# Designing a minibinder for an ASCH domain-containing protein

The target is an ASCH domain-containing protein from Cyclobacteriaceae, and the sequence used here may be one domain of it. The site spans several strands and their neighbouring loops and helices, with a mix of nonpolar, aromatic and charged side chains.

Target sequence: MLLGFKKQFTGPILDGTKIFTIREKRKIEPKIGEKLHMYSGLRTKHTELISKEHTLTGIQTVNMLVSKSINRLKVVIYVDDSCLTETQLKMFIQSDGFENIEEFSDFWLEGIFYNKYGYRSIVKNNFVMYHWTGFRF

Starting binder sequence: QNDLNKQILKILKLFMQLMKSELEEMASSGSKGSKEEFKEFMKAMAPEFPFILQEAIKKQNKKDDDDDDFRDREDFDDEKKKKKKKKSQ

Predicted complex (target, then binder):
């Protein structure tokens, strides 16, 4: 299985901080035990190998909503149809390779403009987690 | 059709959980200021909900016509940035 990542995730992948990736669900899902080939800058002149040492260990469903204004930031995540608690959400964000909820939210809200009420919001449904450790929610 | 209904329900659950989170925050603060803040949040979010739902439905219908299994936010941004730099020269 070929996986491309932004350069910011190279460090977290290599130091073991980032232990899964969030992707849109495929028509044909990969099989458990399939090798993961992780690159940055995939399909560009600057393609760099991150790691080939990991295998797919699990798949969990993800649905999420991110909503941000000047004074408020709300993130709602369901994993396998169960809503994450505040503690689980913090673990999710850190285990996805982000330092905090603001960084996580800005990543997913990129290109989303404030509406006339001062909010930026997205919904990501039909997404999955691809795991390469034993960790599960 | 069944698949679409399931996705709509998941989107509705996300929005309801957001509302619950806001209500719990208001209750824990216990102030009139928190009540007014919640009302302003509801005014801002209620009109946006139909657009959020429509965008998610549109994306699901497009999925059946477009097979882009390797595409995600983490890949797309790296490729875009490099193409923009090359073009500005």
């Amino acid at each position: 299985m070929l996986l491309g990542f932004k350069k910011q995730f190279t460090g977290p992948i290599l130091d073991g901080t980032k232990i899964f990736t969030i992707r849109e669900k495929r028509k044909i899902e990969p099989k458990i035990g399939e090798k993961l080939h992780m690159y940055s800058g995939l399909r560009t002149k600057h393609t760099e190998l991150i790691s080939k040492e990991h295998t797919l260990t699990g798949i969990q469903t993800v649905n999420m909503l991110v909503s941000k204004s000047i004074n408020r930031l709300k993130v709602v995540i369901y994993v396998d149809d169960s809503c994450l608690t505040e503690t689980q959400l913090k673990m999710f964000i850190q285990s996805d390779g982000f330092e905090n909820i603001e960084e996580f939210s800005d990543f997913w809200l990129e290109g989303i403009f404030y509406n006339k009420y001062g909010y930026r919001s997205i919904v990501k449904n039909n997404f999955v987690m691809y795991h390469w450790t034993g960790f599960r929610f | 059709q069944n698949d679409l209904n399931k996705q709509i329900l998941k989107i509705l659950k996300l929005f309801m959980q957001l509302m619950k989170s806001e209500l719990e925050e208001m209750a824990s603060s216990g102030s009139k200021g928190s009540k007014e803040e919640f009302k302003e949040f509801m005014k801002a979010m209620a009109p946006e909900f139909p657009f959020i739902l429509q965008e998610a439905i549109k994306k699901q219908n497009k999925k059946d016509d477009d097979d882009d299994d390797f595409r995600d936010r983490e890949d797309f941004d790296d490729e875009k940035k490099k193409k923009k730099k090359k073009k500005s020269q």

The binder has 89 residues and begins without a reliably modelled position on the target. Each variant is built from the best design so far, the incumbent, and compared with it. All substitutions are in the binder. Every structure and effect here is computed, and none is confirmed by experiment.

## 1. What does Glu25Met do?

Glu25Met lowers predicted affinity. It trades a negative charge in the binder's first helix for a flexible nonpolar side chain. Neither design docks convincingly, so no particular contact can be blamed, and the starting design stays.

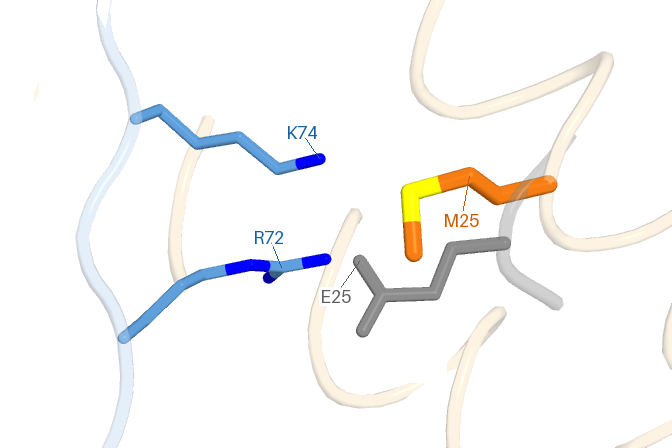
Glu25Met is shown near target Arg72 and Lys74, with the old side chain in gray, the new one in orange and target residues in blue. In every panel, a dashed line is a polar contact in that particular model; only those that persist from model to model count as bonds in the text.

## 2. How do Lys13Arg, Leu14Asn and Asp69Ser fare together?

With Lys13Arg, Leu14Asn and Asp69Ser, predicted affinity falls. The first helix keeps a positive charge but loses a hydrophobic side chain, while a loop loses an acid. The pose remains uncertain, and the three effects cannot be separated.

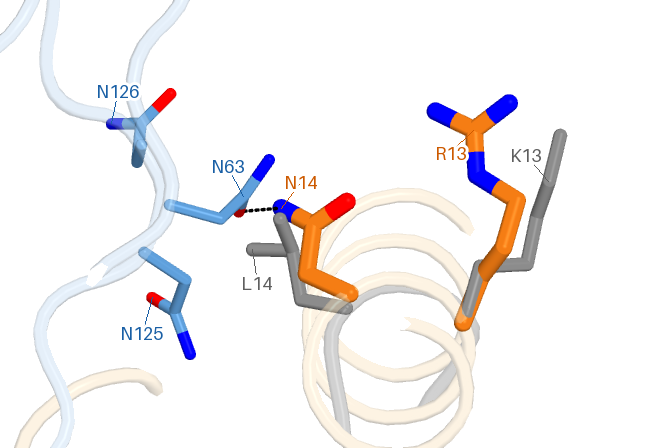
Leu14Asn and Lys13Arg appear with target Asn63, Asn125 and Asn126, the old binder overlaid on the new pose.

## 3. What follows from Glu74Ile?

Glu74Ile leaves predicted affinity about where it was. Replacing this loop acid with a branched hydrocarbon gives the binder no dependable pose, so the result says little about what the position prefers. It is not kept.

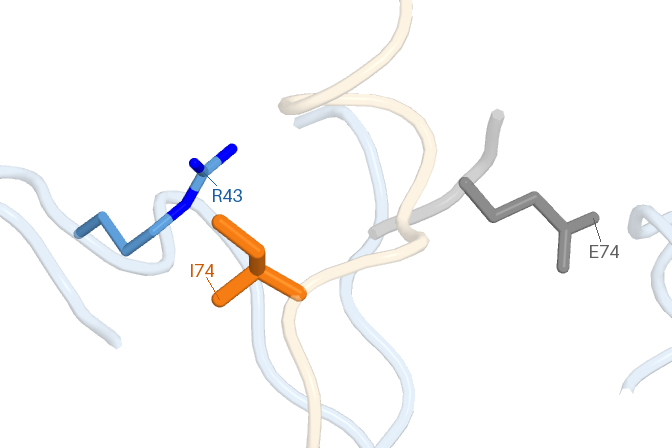
Glu74Ile is drawn with target Arg43, the old binder overlaid on the new pose.

## 4. What is the effect of Leu18Arg?

Leu18Arg is expected to hurt. It puts a long, charged side chain in place of a hydrophobic one in the first helix. Losing nonpolar surface may be the cost, though with the docking unresolved that is only a guess.

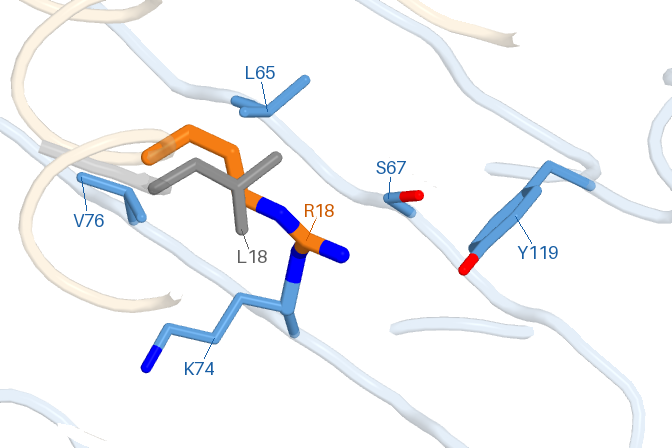
Leu18Arg is shown with target Leu65, Ser67, Lys74, Val76 and Tyr119.

## 5. How does Asp64Glu compare?

Predicted affinity is essentially unchanged by Asp64Glu. The loop side chain grows by one carbon and keeps its charge. The binder still has no settled placement, and the incumbent stays.

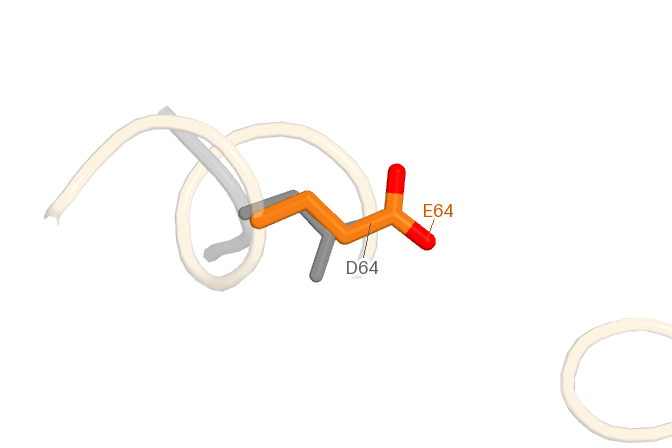
Asp64Glu is shown with no target residue close enough to draw.

## 6. What comes of Asp67Ser?

Asp67Ser makes little difference to predicted affinity. A small hydroxyl side chain replaces one acid in a strongly acidic loop, the pose stays undefined, and the substitution is dropped.

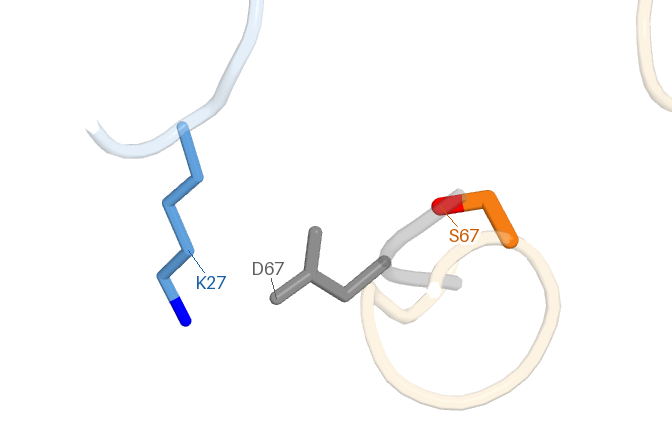
Asp67Ser is drawn near target Lys27.

## 7. How does Leu14Phe fare?

Predicted affinity falls with Leu14Phe. Both replacements tried here, asparagine in combination and phenylalanine alone, belong to variants that trail the starting design. Leucine's size and shape may matter as well as its hydrophobicity, but there is no trustworthy pose to check this against.

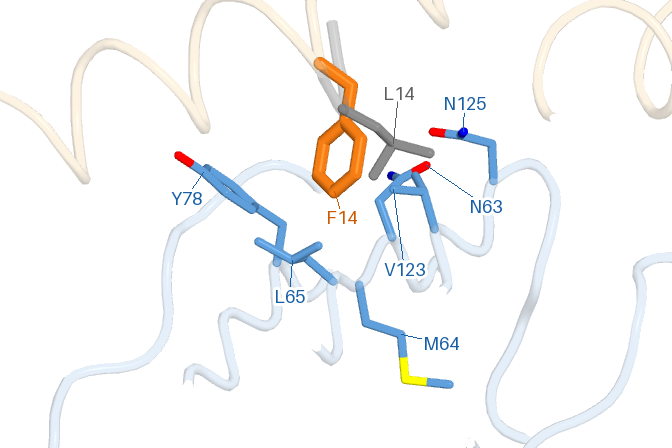
Leu14Phe appears with target Asn63, Leu65, Tyr78 and Val123, the old binder overlaid on the new pose.

## 8. What happens with Pro47Glu?

Pro47Glu raises predicted affinity and becomes the incumbent. The binder now docks confidently, with Glu47 in its second helix lying against target Tyr117. Proline lacks the backbone NH needed for regular helical hydrogen bonding, so removing it may steady the helix and matter more than the new contact itself.

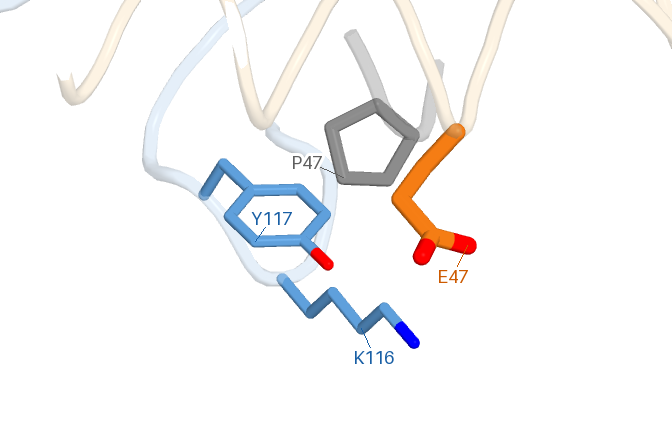
Pro47Glu is shown beside target Lys116 and Tyr117.

## 9. What does Lys63Gly do?

Lys63Gly leaves predicted affinity roughly level. The loop lysine only grazes target Lys27, and glycine makes no lasting contact. The pose shifts and binder Glu25 gains a salt bridge to target Arg72, but there is no net benefit, so the incumbent stays.

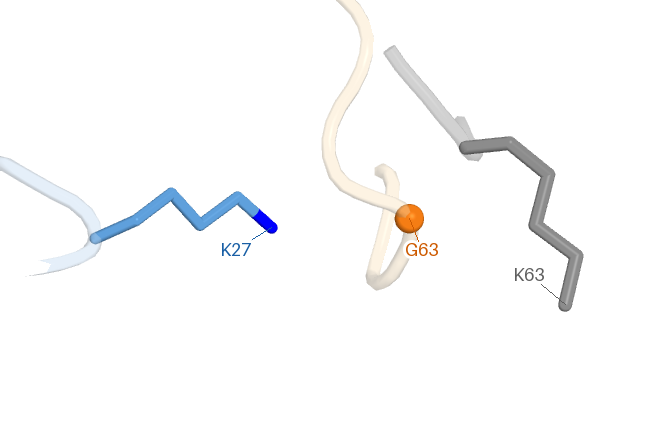
Lys63Gly is drawn with target Lys27.

## 10. What is the combined effect of Phe15Gln, Asp68Leu and Glu74Asp?

Phe15Gln, Asp68Leu and Glu74Asp together send predicted affinity down sharply, and the binder loses its defined pose. In the incumbent, binder Phe15 rests on target Leu65 and Val123, while the two loop acids have no consistent partners. Putting a polar amide on that hydrophobic patch is the likeliest cause, although no variant tests it alone.

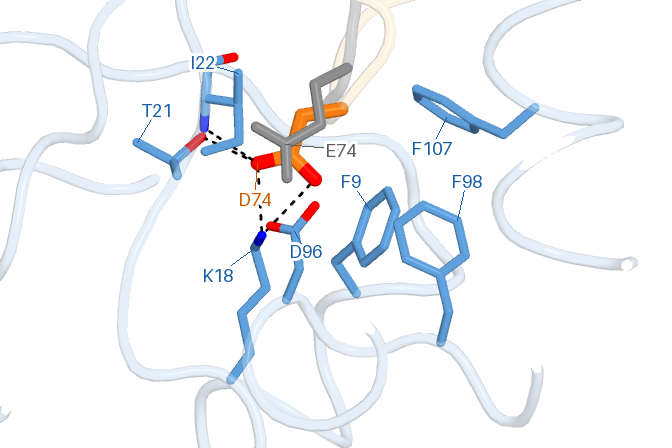
Glu74Asp is shown with target Phe9, Lys18, Thr21, Asp96 and Phe107.

## 11. What comes of Gln17Thr?

Gln17Thr is expected to help and is carried forward. Binder Gln17 lies against target Val76, Tyr78 and Cys83. Threonine gives up the cysteine, keeps the other two and adds a hydrogen bond to Tyr78. Its methyl and hydroxyl groups plausibly suit a surface with both nonpolar and polar character.

The pose also shifts, forming salt bridges from binder Glu25 to target Arg72 and from binder Asp67 to target Arg43, so the gain may not be purely local.

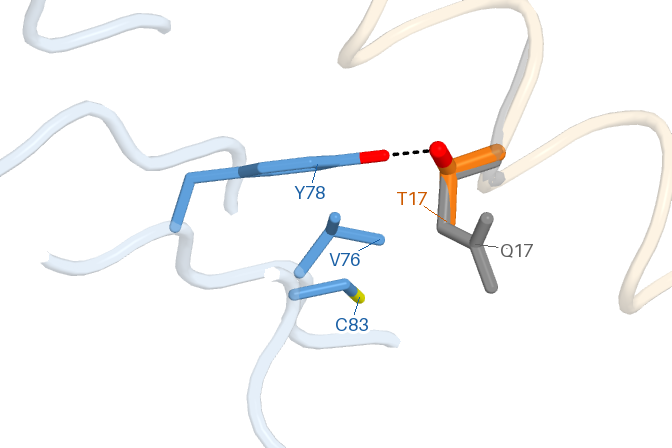
Gln17Thr appears with target Val76, Tyr78 and Cys83.

## 12. How does Lys80Glu compare?

With Lys80Glu, predicted affinity holds steady. Neither residue at this position in the third helix stays in touch with the target. The pose moves and binder Asp67 loses its bridge to target Arg43, which suggests that pairing is dispensable. The incumbent remains.

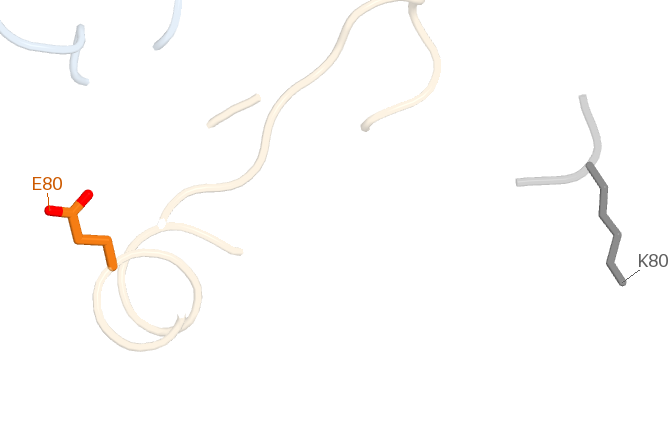
Lys80Glu is shown with the old binder overlaid on the new pose and no target residue close enough to draw.

## 13. What follows from Ala44Ser?

Predicted affinity rises with Ala44Ser, making it the new incumbent. Binder Ala44 nestles against target Tyr117 and Tyr119. Serine keeps both contacts and adds a hydrogen bond to target Asn115, probably because it offers a polar group with little extra bulk. As the pose adjusts, binder Lys59 meets target Glu24, and the bridge from binder Asp67 to target Arg43 is lost.

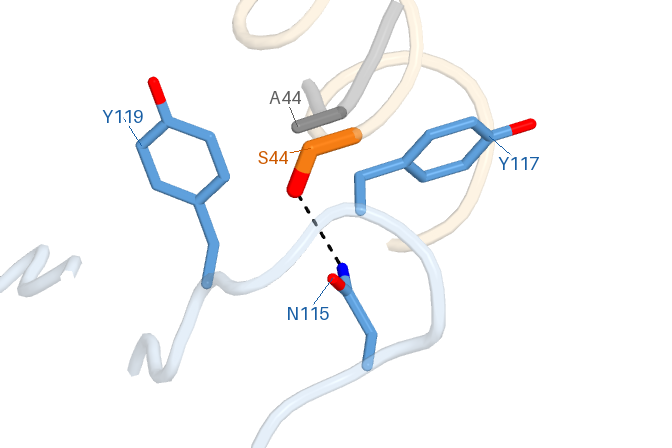
Ala44Ser is drawn with target Asn115, Tyr117 and Tyr119.

## 14. What does Glu22Arg do?

Glu22Arg is expected to hurt severely. Binder Glu22 lies against target Arg72 and Lys74 and forms a salt bridge with Arg72. Arginine, presumably repelled by those positive charges, instead hydrogen-bonds to target Ser67 and Ser121 and leans on Tyr119.

The shifted pose brings other new contacts, including a bridge from binder Asp69 to target Arg26. However, binder Phe15 leaves target Leu65 and Val123, and binder Thr17 loses its hydrogen bond to target Tyr78. The new contacts apparently cannot compensate for a displaced first helix.

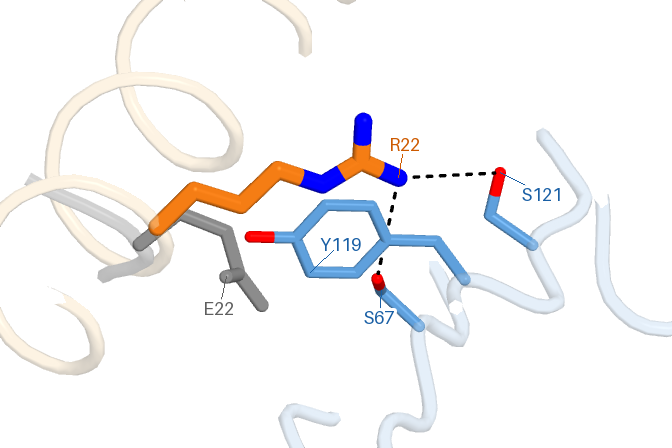
Glu22Arg appears with target Ser67, Tyr119 and Ser121, the old binder overlaid on the new pose.

## 15. How does Lys80Glu fare alongside Ser44?

Lys80Glu has no clear effect on predicted affinity here either and is set aside. The glutamate just brushes target Gly41, where lysine has no regular contact. With a shift in pose, binder Glu47 gains a hydrogen bond to target Tyr117, while binder Lys59 leaves target Glu24. Position 80 seems to tolerate either charge.

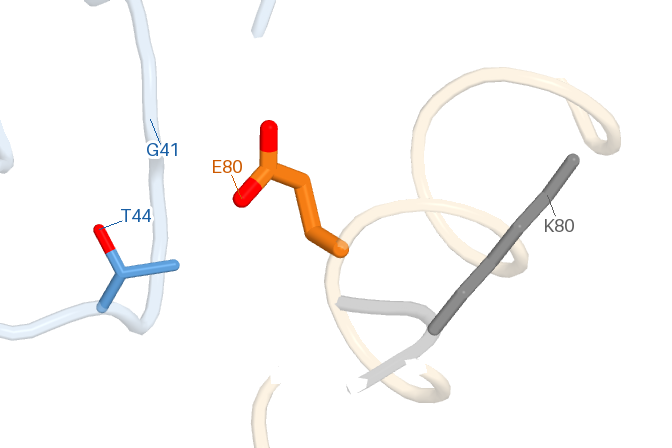
Lys80Glu is shown with target Gly41 and Thr44, the old binder overlaid on the new pose.

## 16. What is the effect of Glu47Asp?

Glu47Asp keeps predicted affinity about the same. In the incumbent, binder Glu47 touches target Tyr117 and forms a salt bridge with target Lys116. The shorter aspartate, in a shifted pose, retains only the tyrosine contact. The bridge therefore seems to add little, consistent with the earlier gain coming from proline's removal. Glu47 stays.

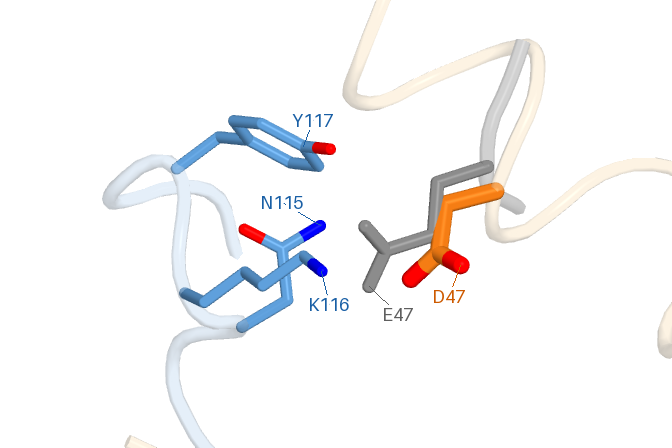
Glu47Asp is drawn with target Asn115, Lys116 and Tyr117.

## 17. What happens with Lys63Gly on this incumbent?

Predicted affinity scarcely moves with Lys63Gly, and it is not adopted. Binder residue 63 now hydrogen-bonds to target Lys27 through the backbone, and glycine preserves that bond despite a change in pose. The lysine side chain appears unnecessary for it.

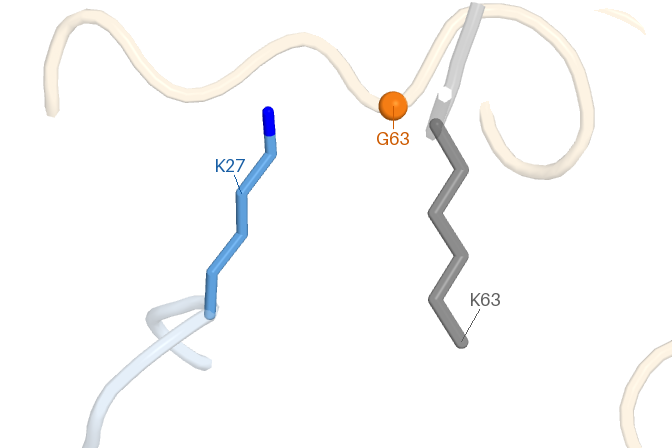
Lys63Gly is shown next to target Lys27.

## 18. How do Gly33Ala, Glu40Lys and Phe76Met fare together?

Gly33Ala, Glu40Lys and Phe76Met together raise predicted affinity, and all are kept. None makes much contact itself. Binder residue 33 has no steady partner, residue 40 skims target Tyr117 and Tyr119 either way, and residue 76 trades light contact with target Lys7 and Leu42 for light contact with Arg43.

Elsewhere, binder Glu37 exchanges a salt bridge with target Arg72 for a hydrogen bond to Tyr119, and binder Glu47 loses its bridge to target Lys116. Binder Arg73 settles on target Trp108, and binder Glu74 forms a backbone-to-backbone hydrogen bond with target Lys6. Alanine may firm up the second helix and methionine may let the loop seat better, but no single substitution can be credited.

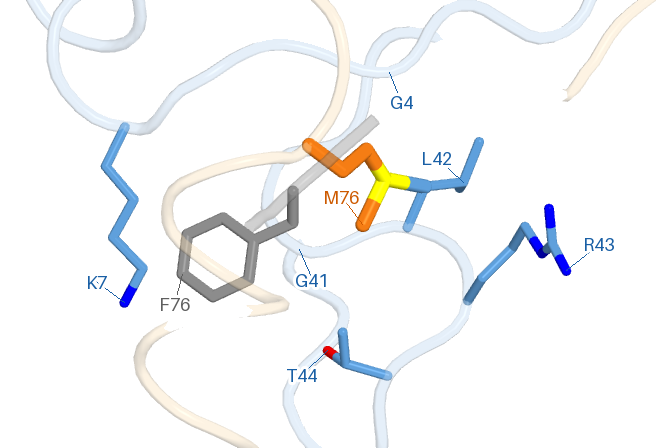
Phe76Met appears with target Lys7, Leu42 and Arg43.

## The resulting design

The best design carries Gln17Thr, Gly33Ala, Glu40Lys, Ala44Ser, Pro47Glu and Phe76Met. Its predicted affinity is far above that of the start, and its interface is modelled with confidence.

Final binder sequence: QNDLNKQILKILKLFMTLMKSELEEMASSGSKASKEEFKKFMKSMAEEFPFILQEAIKKQNKKDDDDDDFRDREDMDDEKKKKKKKKSQ

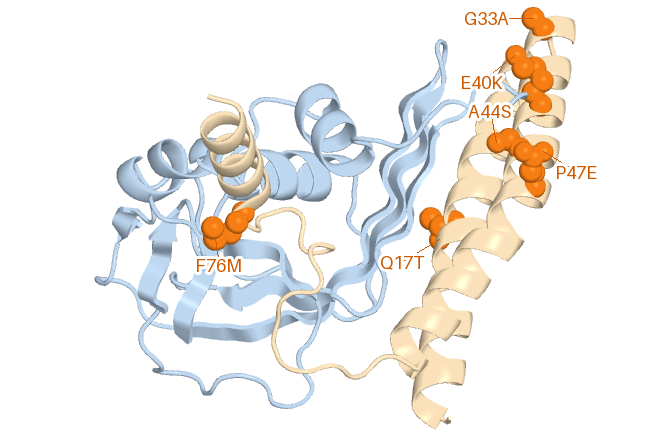
The whole complex is shown with the target in pale blue, the binder in pale orange and side chains that differ from the start as orange spheres.

## What does this target want from a binder?

The predictions favor a helix laid across the target's strands, with binder Leu14, Phe15 and Leu18 covering target Leu65, Val76, Tyr78 and Val123. Beside them, a compact threonine at binder position 17 hydrogen-bonds to target Tyr78. Acids at binder positions 22 and 25 complement target Arg72 and Lys74.

Along the second helix, the predictions favor a small hydroxyl side chain at position 44, reaching target Asn115 beside Tyr117 and Tyr119. Either glutamate or aspartate serves at position 47.

The final model also pairs binder Asp72 with target Arg23, binder Glu74 with target Lys18 and Arg23, and binder Asp77 with target Lys6. The worth of these bridges is not isolated, and Glu74 also sits near the like-charged target Asp96. Binder side chains 63 and 80 seem to matter little.

The computed results argue against proline at binder position 47, arginine at 18 or 22, methionine at 25, phenylalanine at 14 and, less certainly, polar residues at 14 or 15. Above all, they favor keeping the first helix seated on its hydrophobic patch.